# A nanobody at the strand and helices of Pcc1

The starting design is a 122-residue nanobody that sits across a strand and the neighbouring helices of its target, the KEOPS complex Pcc1 subunit from Sulfuracidifex metallicus. All structures and binding outcomes here come from computation, not measurement.

Target sequence: MNAKVNVKLSNIEGKNAELLYGAIRQEEIDKDLVTLELEGNSLSIKICACSYTKTRAILNSYILWLYTILQSLEEVEKNDREITP

Starting nanobody: EVQLQASGGGFVQPGGSLRLSCAASGATFSNYAMGWFRQAPGKEREFVSAIAILGITIHYYADSVKGRFTISRDNSKNTVYLQMNSLRAEDTATYYCAWGSPFDILDNPEYWGQGTQVTVSS

Folding the sequences together gives this model.
Amino acid sequence: MNAKVNVKLSNIEGKNAELLYGAIRQEEIDKDLVTLELEGNSLSIKICACSYTKTRAILNSYILWLYTILQSLEEVEKNDREITP
Amino acid sequence: EVQLQASGGGFVQPGGSLRLSCAASGATFSNYAMGWFRQAPGKEREFVSAIAILGITIHYYADSVKGRFTISRDNSKNTVYLQMNSLRAEDTATYYCAWGSPFDILDNPEYWGQGTQVTVSS
């Protein structure tokens, strides 16, 4: 049985959706099982694996990566504020 | 401790719509997820949809409901809604609200609400 889950990330500030997309695309894993799409300020991840266990493992890996990337983007934004004012 | 109160189930004809609600108390939405699972008689409980806040908003959908169901939330009330459109007989189940970490919501949520029955029959 294929387990399919679709994830949509929204309310992403400024150009962060493009930055997340670019960063995640460089870490290509299981490309036959994962589809990544950028739609304006939204990022969509579709995961279709041959088992429920593998789908959950892949999805959790992406969520951890997204969280880590968001923390990194927040640090860059703090540094940019020092430059601006 | 989180307490979950689900409502909105009912009887509906195929193609109809229902809106489920789940109110949480005892926790904030920050860095947590709420979602819905369902269980039909004789079947295992399955994931339906979830919403999480992890710096940004993340929406999760089982493929079987994508495009038909929409999950949303009202932060001021700690309430999650599942708008179910284009309902089919196979959507008939007891629907359970769940709460947990964004990393656990798909398969091991920490708290469960009471089920609410959704019946789709012609």

Numbering runs sequentially along each chain, with no antibody scheme, and mutations always belong to the binder.

The binder's CDR2 and adjoining framework pair backbone to backbone with a target strand: binder T57, H59, Y61 and D63 meet target S10, K8, N6 and K4, respectively. Binder I56 rests against target L9, I12 and L70. In CDR3, binder F103 lies on target I63 and L64, while binder L106 and D107 meet target R56.

## The CDR2 and CDR3 contact patches

Binding-wise, the N31G and I56P variant is predicted to be severely impaired. Binder N31, in CDR1, has no steady contact to lose, whereas I56 covers a hydrophobic patch. The variant cannot be placed reliably on the target. Proline may distort CDR2 just before the strand pairing, although glycine could contribute.

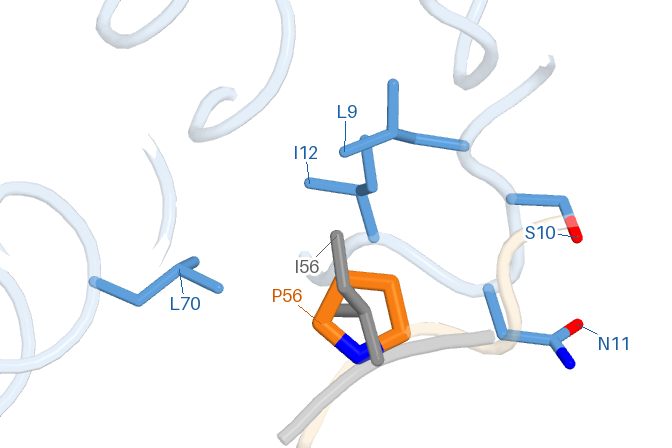
I56P is overlaid on the earlier pose near target L9, I12 and L70, with the old side chain gray, the new one orange and target residues blue. In every panel, a dashed line is a polar contact in that particular model; a bond that most other predictions lack is treated as absent in the text.

H59E with L106V: predicted binding holds roughly steady versus the best design so far. Binder E59 keeps the backbone hydrogen bond to target K8, as befits a bond that needs no particular side chain. The smaller V106 still touches target L59 but leaves R56, and its backbone bond moves to target Y52. The starting design stays.

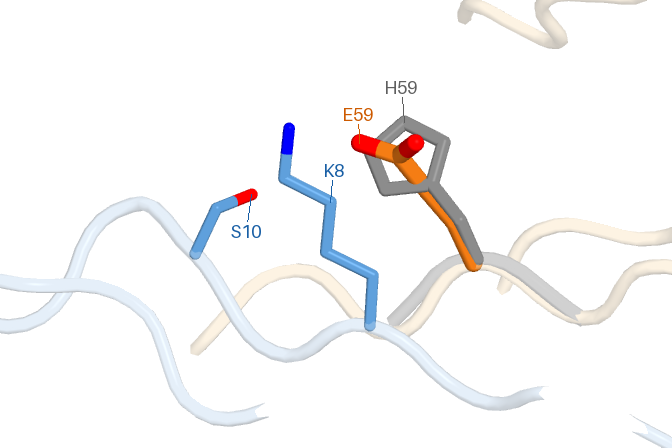
H59E is shown beside target K8 and S10.

The I56K and F103V variant is a far weaker predicted binder than the best design so far. No dependable pose emerges. Lysine brings charge to the hydrophobic patch at target L9 and L70, and valine has less reach than the ring covering target I63 and L64. Either could be costly.

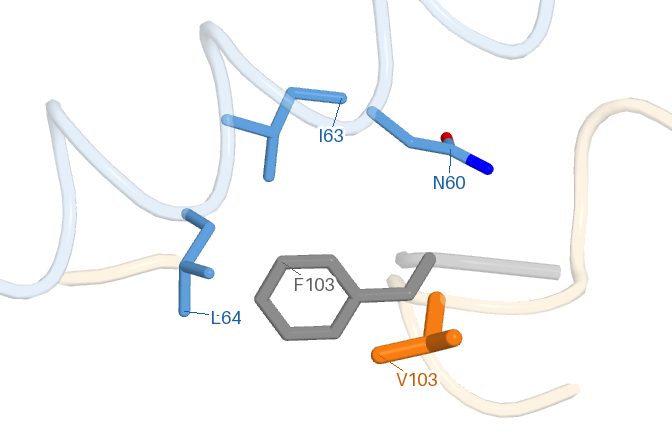
F103V is overlaid on the earlier pose near target N60, I63 and L64.

Note that I58T with P102E is expected to weaken the complex greatly. Originally, binder I58 leans on target L9 and P102 grazes target I63; the variant's position is uncertain. Both mutations put polar groups beside hydrophobic surface, and removing proline may also loosen CDR3.

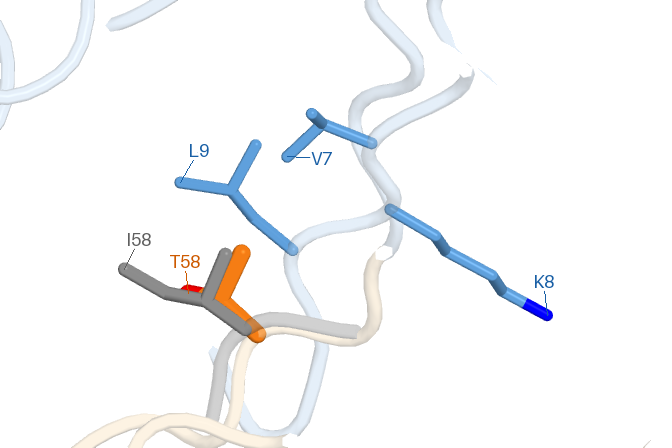
I58T is overlaid on the earlier pose beside target V7, K8 and L9.

In binding terms, the F103T and L106M variant is predicted to be impaired. Its pose is too uncertain to read new contacts from. Threonine probably cannot cover target I63 and L64 as phenylalanine does, but the flexible methionine replacing leucine near target R56 and L59 may share the blame.

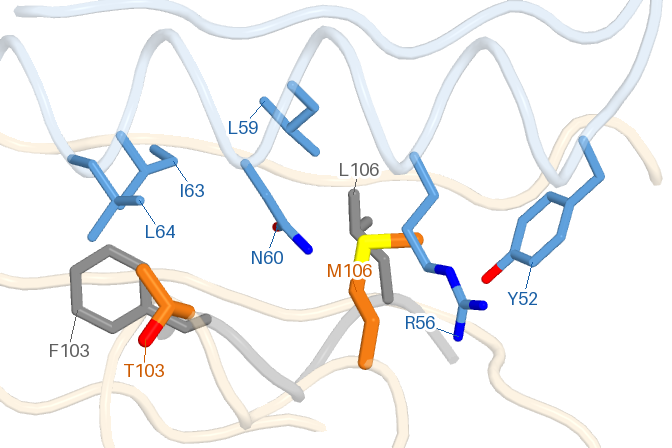
L106M and F103T are shown with target Y52, R56, L59, N60, I63 and L64.

## The helical face

G55K with L106I: predicted binding improves over the best design so far. Binder G55 has no steady contact, but K55 lies along target Y67 and Q71 and forms a salt bridge with E74. Lysine suits such a site, offering a hydrocarbon stem and a charged tip. Binder I106 stays against target R56 and L59, its backbone bond shifting to Y52, and binder D104 gains a salt bridge to target R56. The credit cannot be divided, and both mutations carry forward.

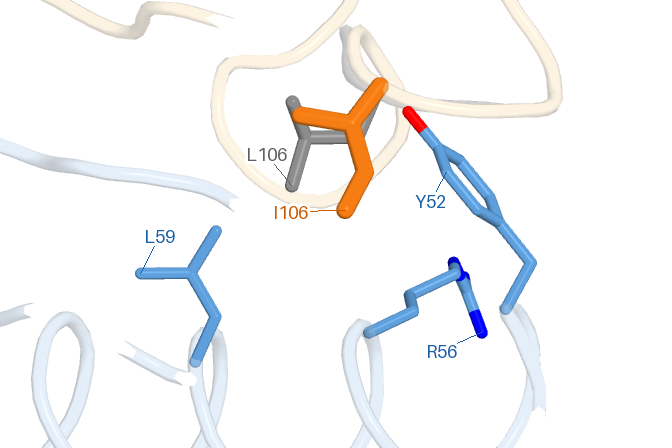
L106I is shown among target Y52, R56 and L59.

The I56F and D104Y variant is a stronger predicted binder than the best design so far. Binder F56 keeps target L9, I12 and L70 and also reaches I63 and L66, suggesting that the ring fills this hydrophobic pocket more completely. Binder Y104 trades the salt bridge for close contact with target R56, and aromatic rings often sit well against arginine. Nearby, binder I58 shifts from target L9 to I63. Both mutations are kept, making this the best design so far.

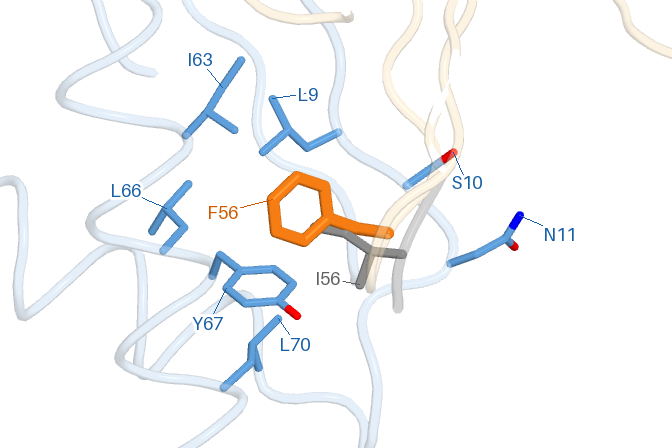
I56F is shown with target L9, I63, L66, Y67 and L70.

Together, I58F and D107S are expected to weaken the complex greatly. Before mutation, binder I58 touches target I63, while D107 lies against target Y52, hydrogen-bonds to T53 and forms a salt bridge with R56. The variant has no trustworthy placement. Serine removes the charge, and another ring near binder F56 may crowd the pocket.

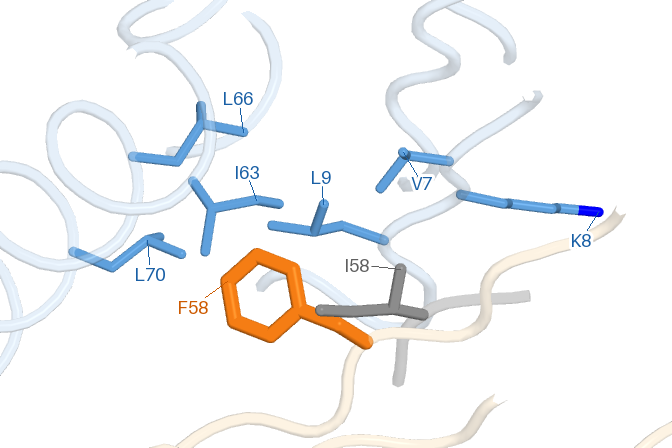
I58F is shown near target V7, L9, I63, L66 and L70.

Binding-wise, the F56W and F103N variant is predicted to be badly impaired. Binder W56 stays in the pocket but exchanges target I63 for Y67, and neighbouring K55 loses its packing against the helix. Binder N103 touches only target N60, abandoning I63 and L64. An oversized ring and lost hydrophobic cover are both plausible causes.

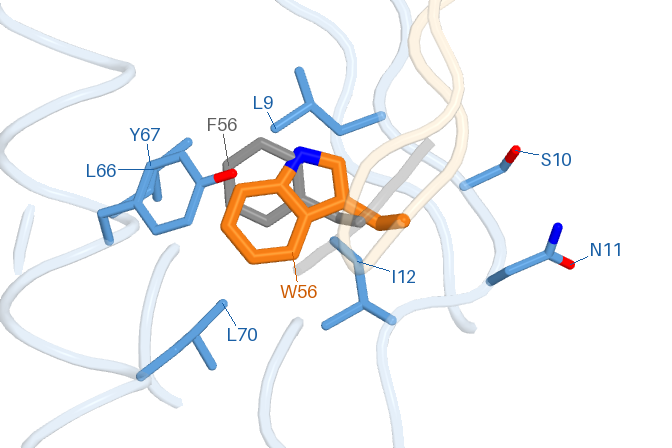
F56W is shown among target L9, I12, L66, Y67 and L70.

I58P with P102E: predicted binding deteriorates sharply versus the best design so far. Binder I58 had rested on target I63 and P102 had brushed target N60, but the new arrangement is unresolved. Proline fits poorly within a paired strand. However, P102E also appeared in an earlier, much weaker prediction, so it could account for both results.

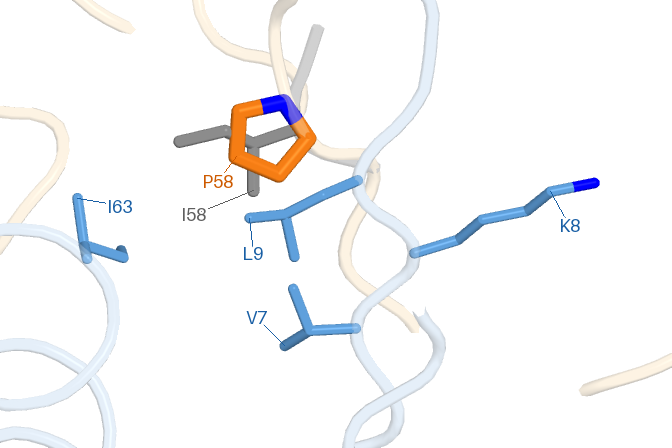
I58P is overlaid on the earlier pose near target V7, K8, L9 and I63.

## CDR2 beside target L70 and E74

The K55G and F56I variant is a weaker predicted binder than the best design so far. Both positions revert to their starting residues. Binder K55's contacts with target Y67, L70 and Q71 vanish, along with its salt bridges to target E13 and E74, and I56 falls short of target I63 and L66. This supports the value of the CDR2 pair without separating its members.

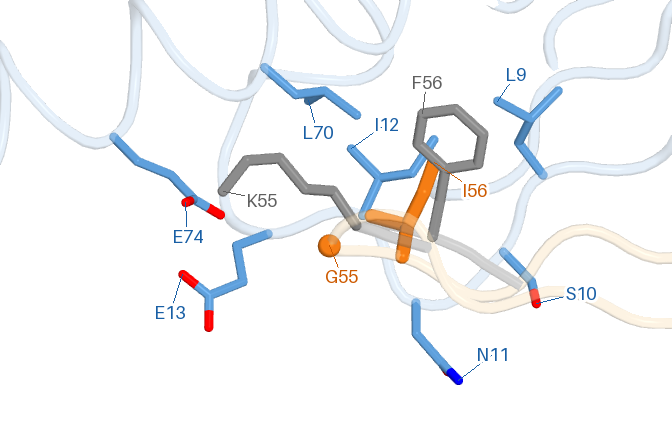
F56I and K55G are shown with target L9, I12, E13, L70 and E74.

Note that K55M with H59E is expected to leave the complex about as strong as before. Binder M55 forms no salt bridges but still lies against target Y67, L70 and Q71, and E59 again preserves the backbone bond to target K8. Unless the mutations offset each other, lysine's long stem may matter more than its charge. Neither is carried forward.

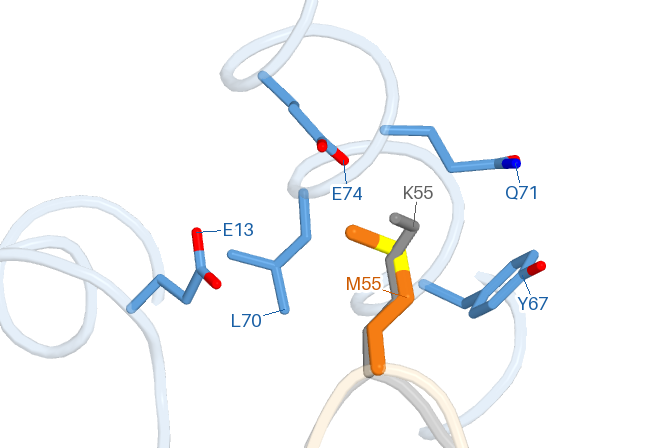
K55M is shown with target E13, Y67, L70, Q71 and E74.

## CDR3 around target R56 and N60

For binding, the F103H and I106F variant is predicted to be impaired. Binder H103 hydrogen-bonds to target N60 and touches I63, but loses L64. Binder F106 keeps isoleucine's contacts with target Y52, T55 and R56 and adds L59. The more polar ring at 103 is a reasonable suspect, though the extra bulk at 106 may also strain the fit.

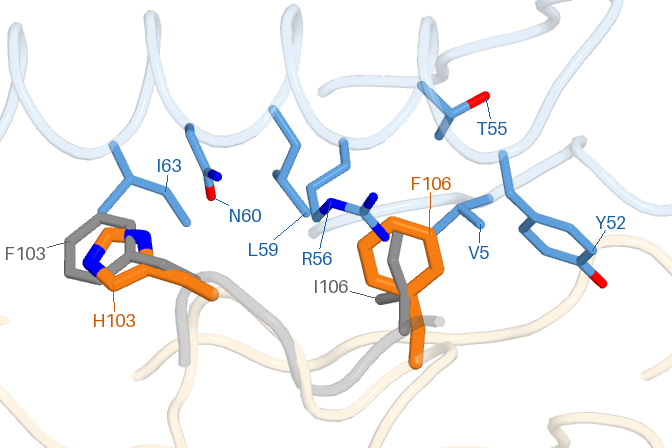
I106F and F103H are shown with target Y52, T55, R56, L59, N60 and I63.

D107F: predicted binding deteriorates versus the best design so far. Binder F107 still touches target Y52 and R56, but cannot supply aspartate's hydrogen bond to T53 or salt bridge to R56. Adjacent binder I106 also slips off target Y52 and R56 toward L59. Because this mutation stands alone, it gives direct evidence that the predictions prefer aspartate to a hydrophobic ring here.

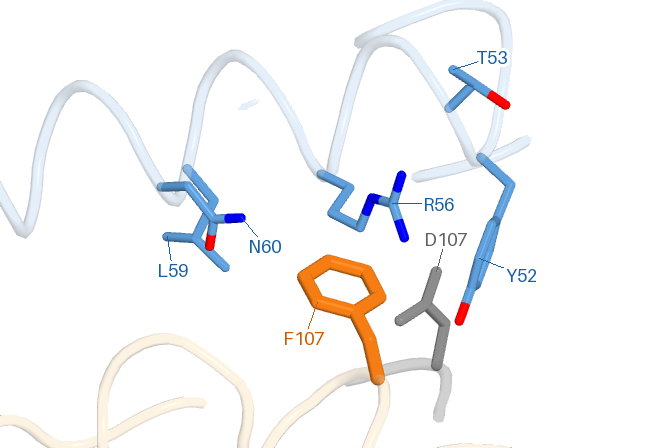
D107F is shown beside target Y52, T53 and R56.

## The CDR2 loop and its surroundings

The K55G and F56P variant is a much weaker predicted binder than the best design so far. It settles into no reliable pose. Glycine removes the side chain lying along target Y67 and Q71, and proline replaces the pocket-filling ring. The earlier K55G variant, with isoleucine at 56, fared less badly, which suggests an additional cost from proline.

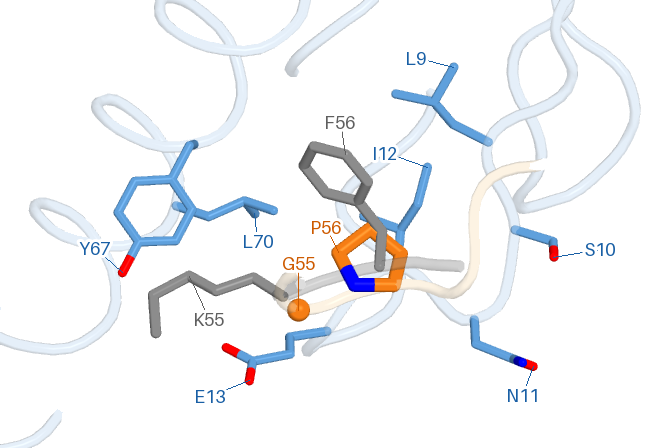
F56P and K55G are overlaid on the earlier pose near target L9, I12, E13, Y67 and L70.

T57H with I106D is expected to weaken the complex considerably. Binder H57 retains threonine's hydrogen bonds to target S10 and N11. Binder D106, however, makes no steady contact where isoleucine met target Y52, T55 and R56, and D107 loses some packing too. The lost hydrophobic side chain seems the likelier cause; having an arginine nearby does not guarantee aspartate a salt bridge.

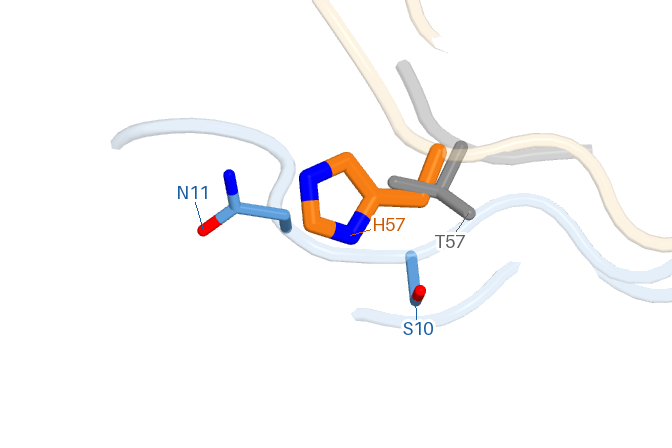
T57H is shown beside target S10 and N11.

Binding-wise, the F56Y and F103D variant is predicted to be heavily impaired. Binder Y56 holds target L9 and L70 but loses I12, I63 and L66, perhaps because its hydroxyl is unwelcome in the pocket. Binder D103 keeps the backbone bond to target N60 yet leaves I63 and L64. Both hydrophobic patches suffer, so neither mutation can be blamed alone.

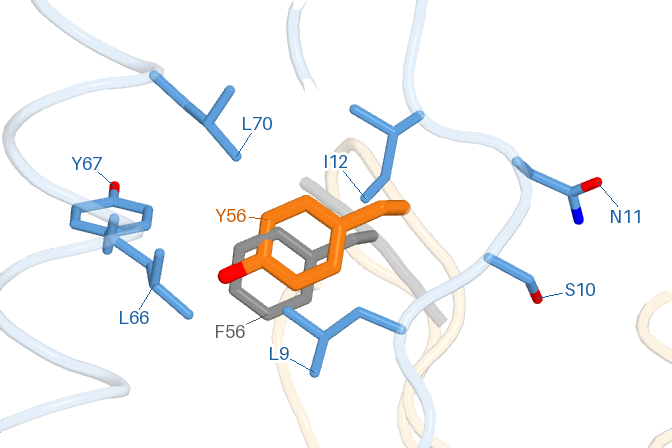
F56Y is shown among target L9, I12, L66, Y67 and L70.

I53T: predicted binding improves over the best design so far. Neither isoleucine nor threonine at this CDR2 position makes steady target contact, although binder I58 regains target L9. The contacts do not really explain the gain; a subtle adjustment of the loop is possible. The mutation is carried forward.

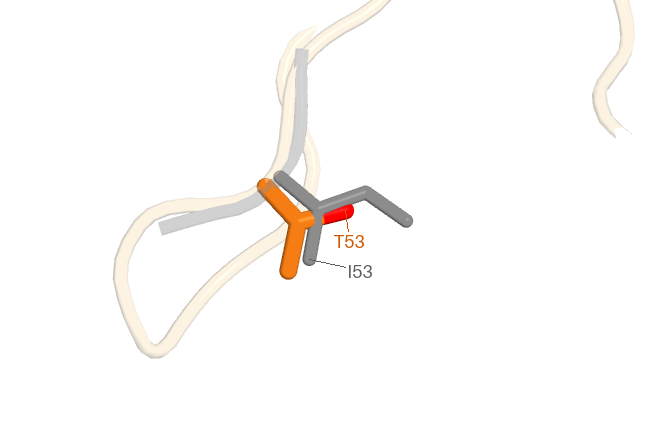
I53T is shown with no target residue close enough to draw.

The F56Q and T57H variant is a far weaker predicted binder than the best design so far. Its placement is uncertain. Histidine earlier preserved threonine's bonds to target S10 and N11, so suspicion falls more on the polar glutamine replacing a ring surrounded by target L9, I12, I63, L66, Y67 and L70.

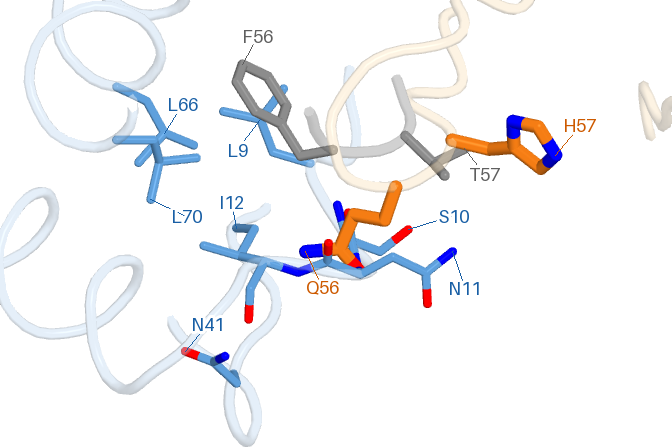
F56Q and T57H are overlaid on the earlier pose near target L9, S10, N11, I12, L66 and L70.

## The whole interface

The best design overall carries I53T, G55K, I56F, D104Y and L106I. It is predicted to bind far better than the starting nanobody, and its modelled interface is confident.

Final nanobody: EVQLQASGGGFVQPGGSLRLSCAASGATFSNYAMGWFRQAPGKEREFVSAIATLKFTIHYYADSVKGRFTISRDNSKNTVYLQMNSLRAEDTATYYCAWGSPFYIIDNPEYWGQGTQVTVSS

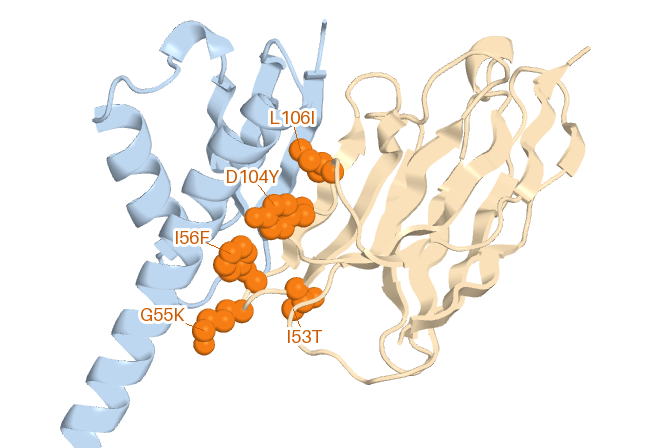
The final complex shows the target in pale blue, the binder in pale orange and side chains changed from the start as orange spheres.

The predictions favor a binder that pairs with the target strand from K4 to S10 and covers the adjacent hydrophobic surface. Phenylalanine is the preferred residue at binder 56, in the pocket around target L9, I63, L66 and L70, and at binder 103, over target I63 and L64. Isoleucine at binder 58 borders the pocket. Binder 55 suits a long side chain along target Y67 and Q71, apparently with or without charge, while binder 59 tolerates histidine or glutamate.

Around target R56, the favored combination is tyrosine at binder 104, a branched hydrophobic residue at 106 and aspartate at 107. Threonine is favored over isoleucine at binder 53, despite making no steady contact.

The predictions argue against proline at binder 56 or 58, polar or charged residues at 56, 103 or 106, and loss of the aspartate at 107. Glutamate at 102 and bulkier rings at 56, 58 or 106 also appear only in weaker predictions. Most of these warnings come from paired mutations, so they are firmer about the combinations than about any single residue.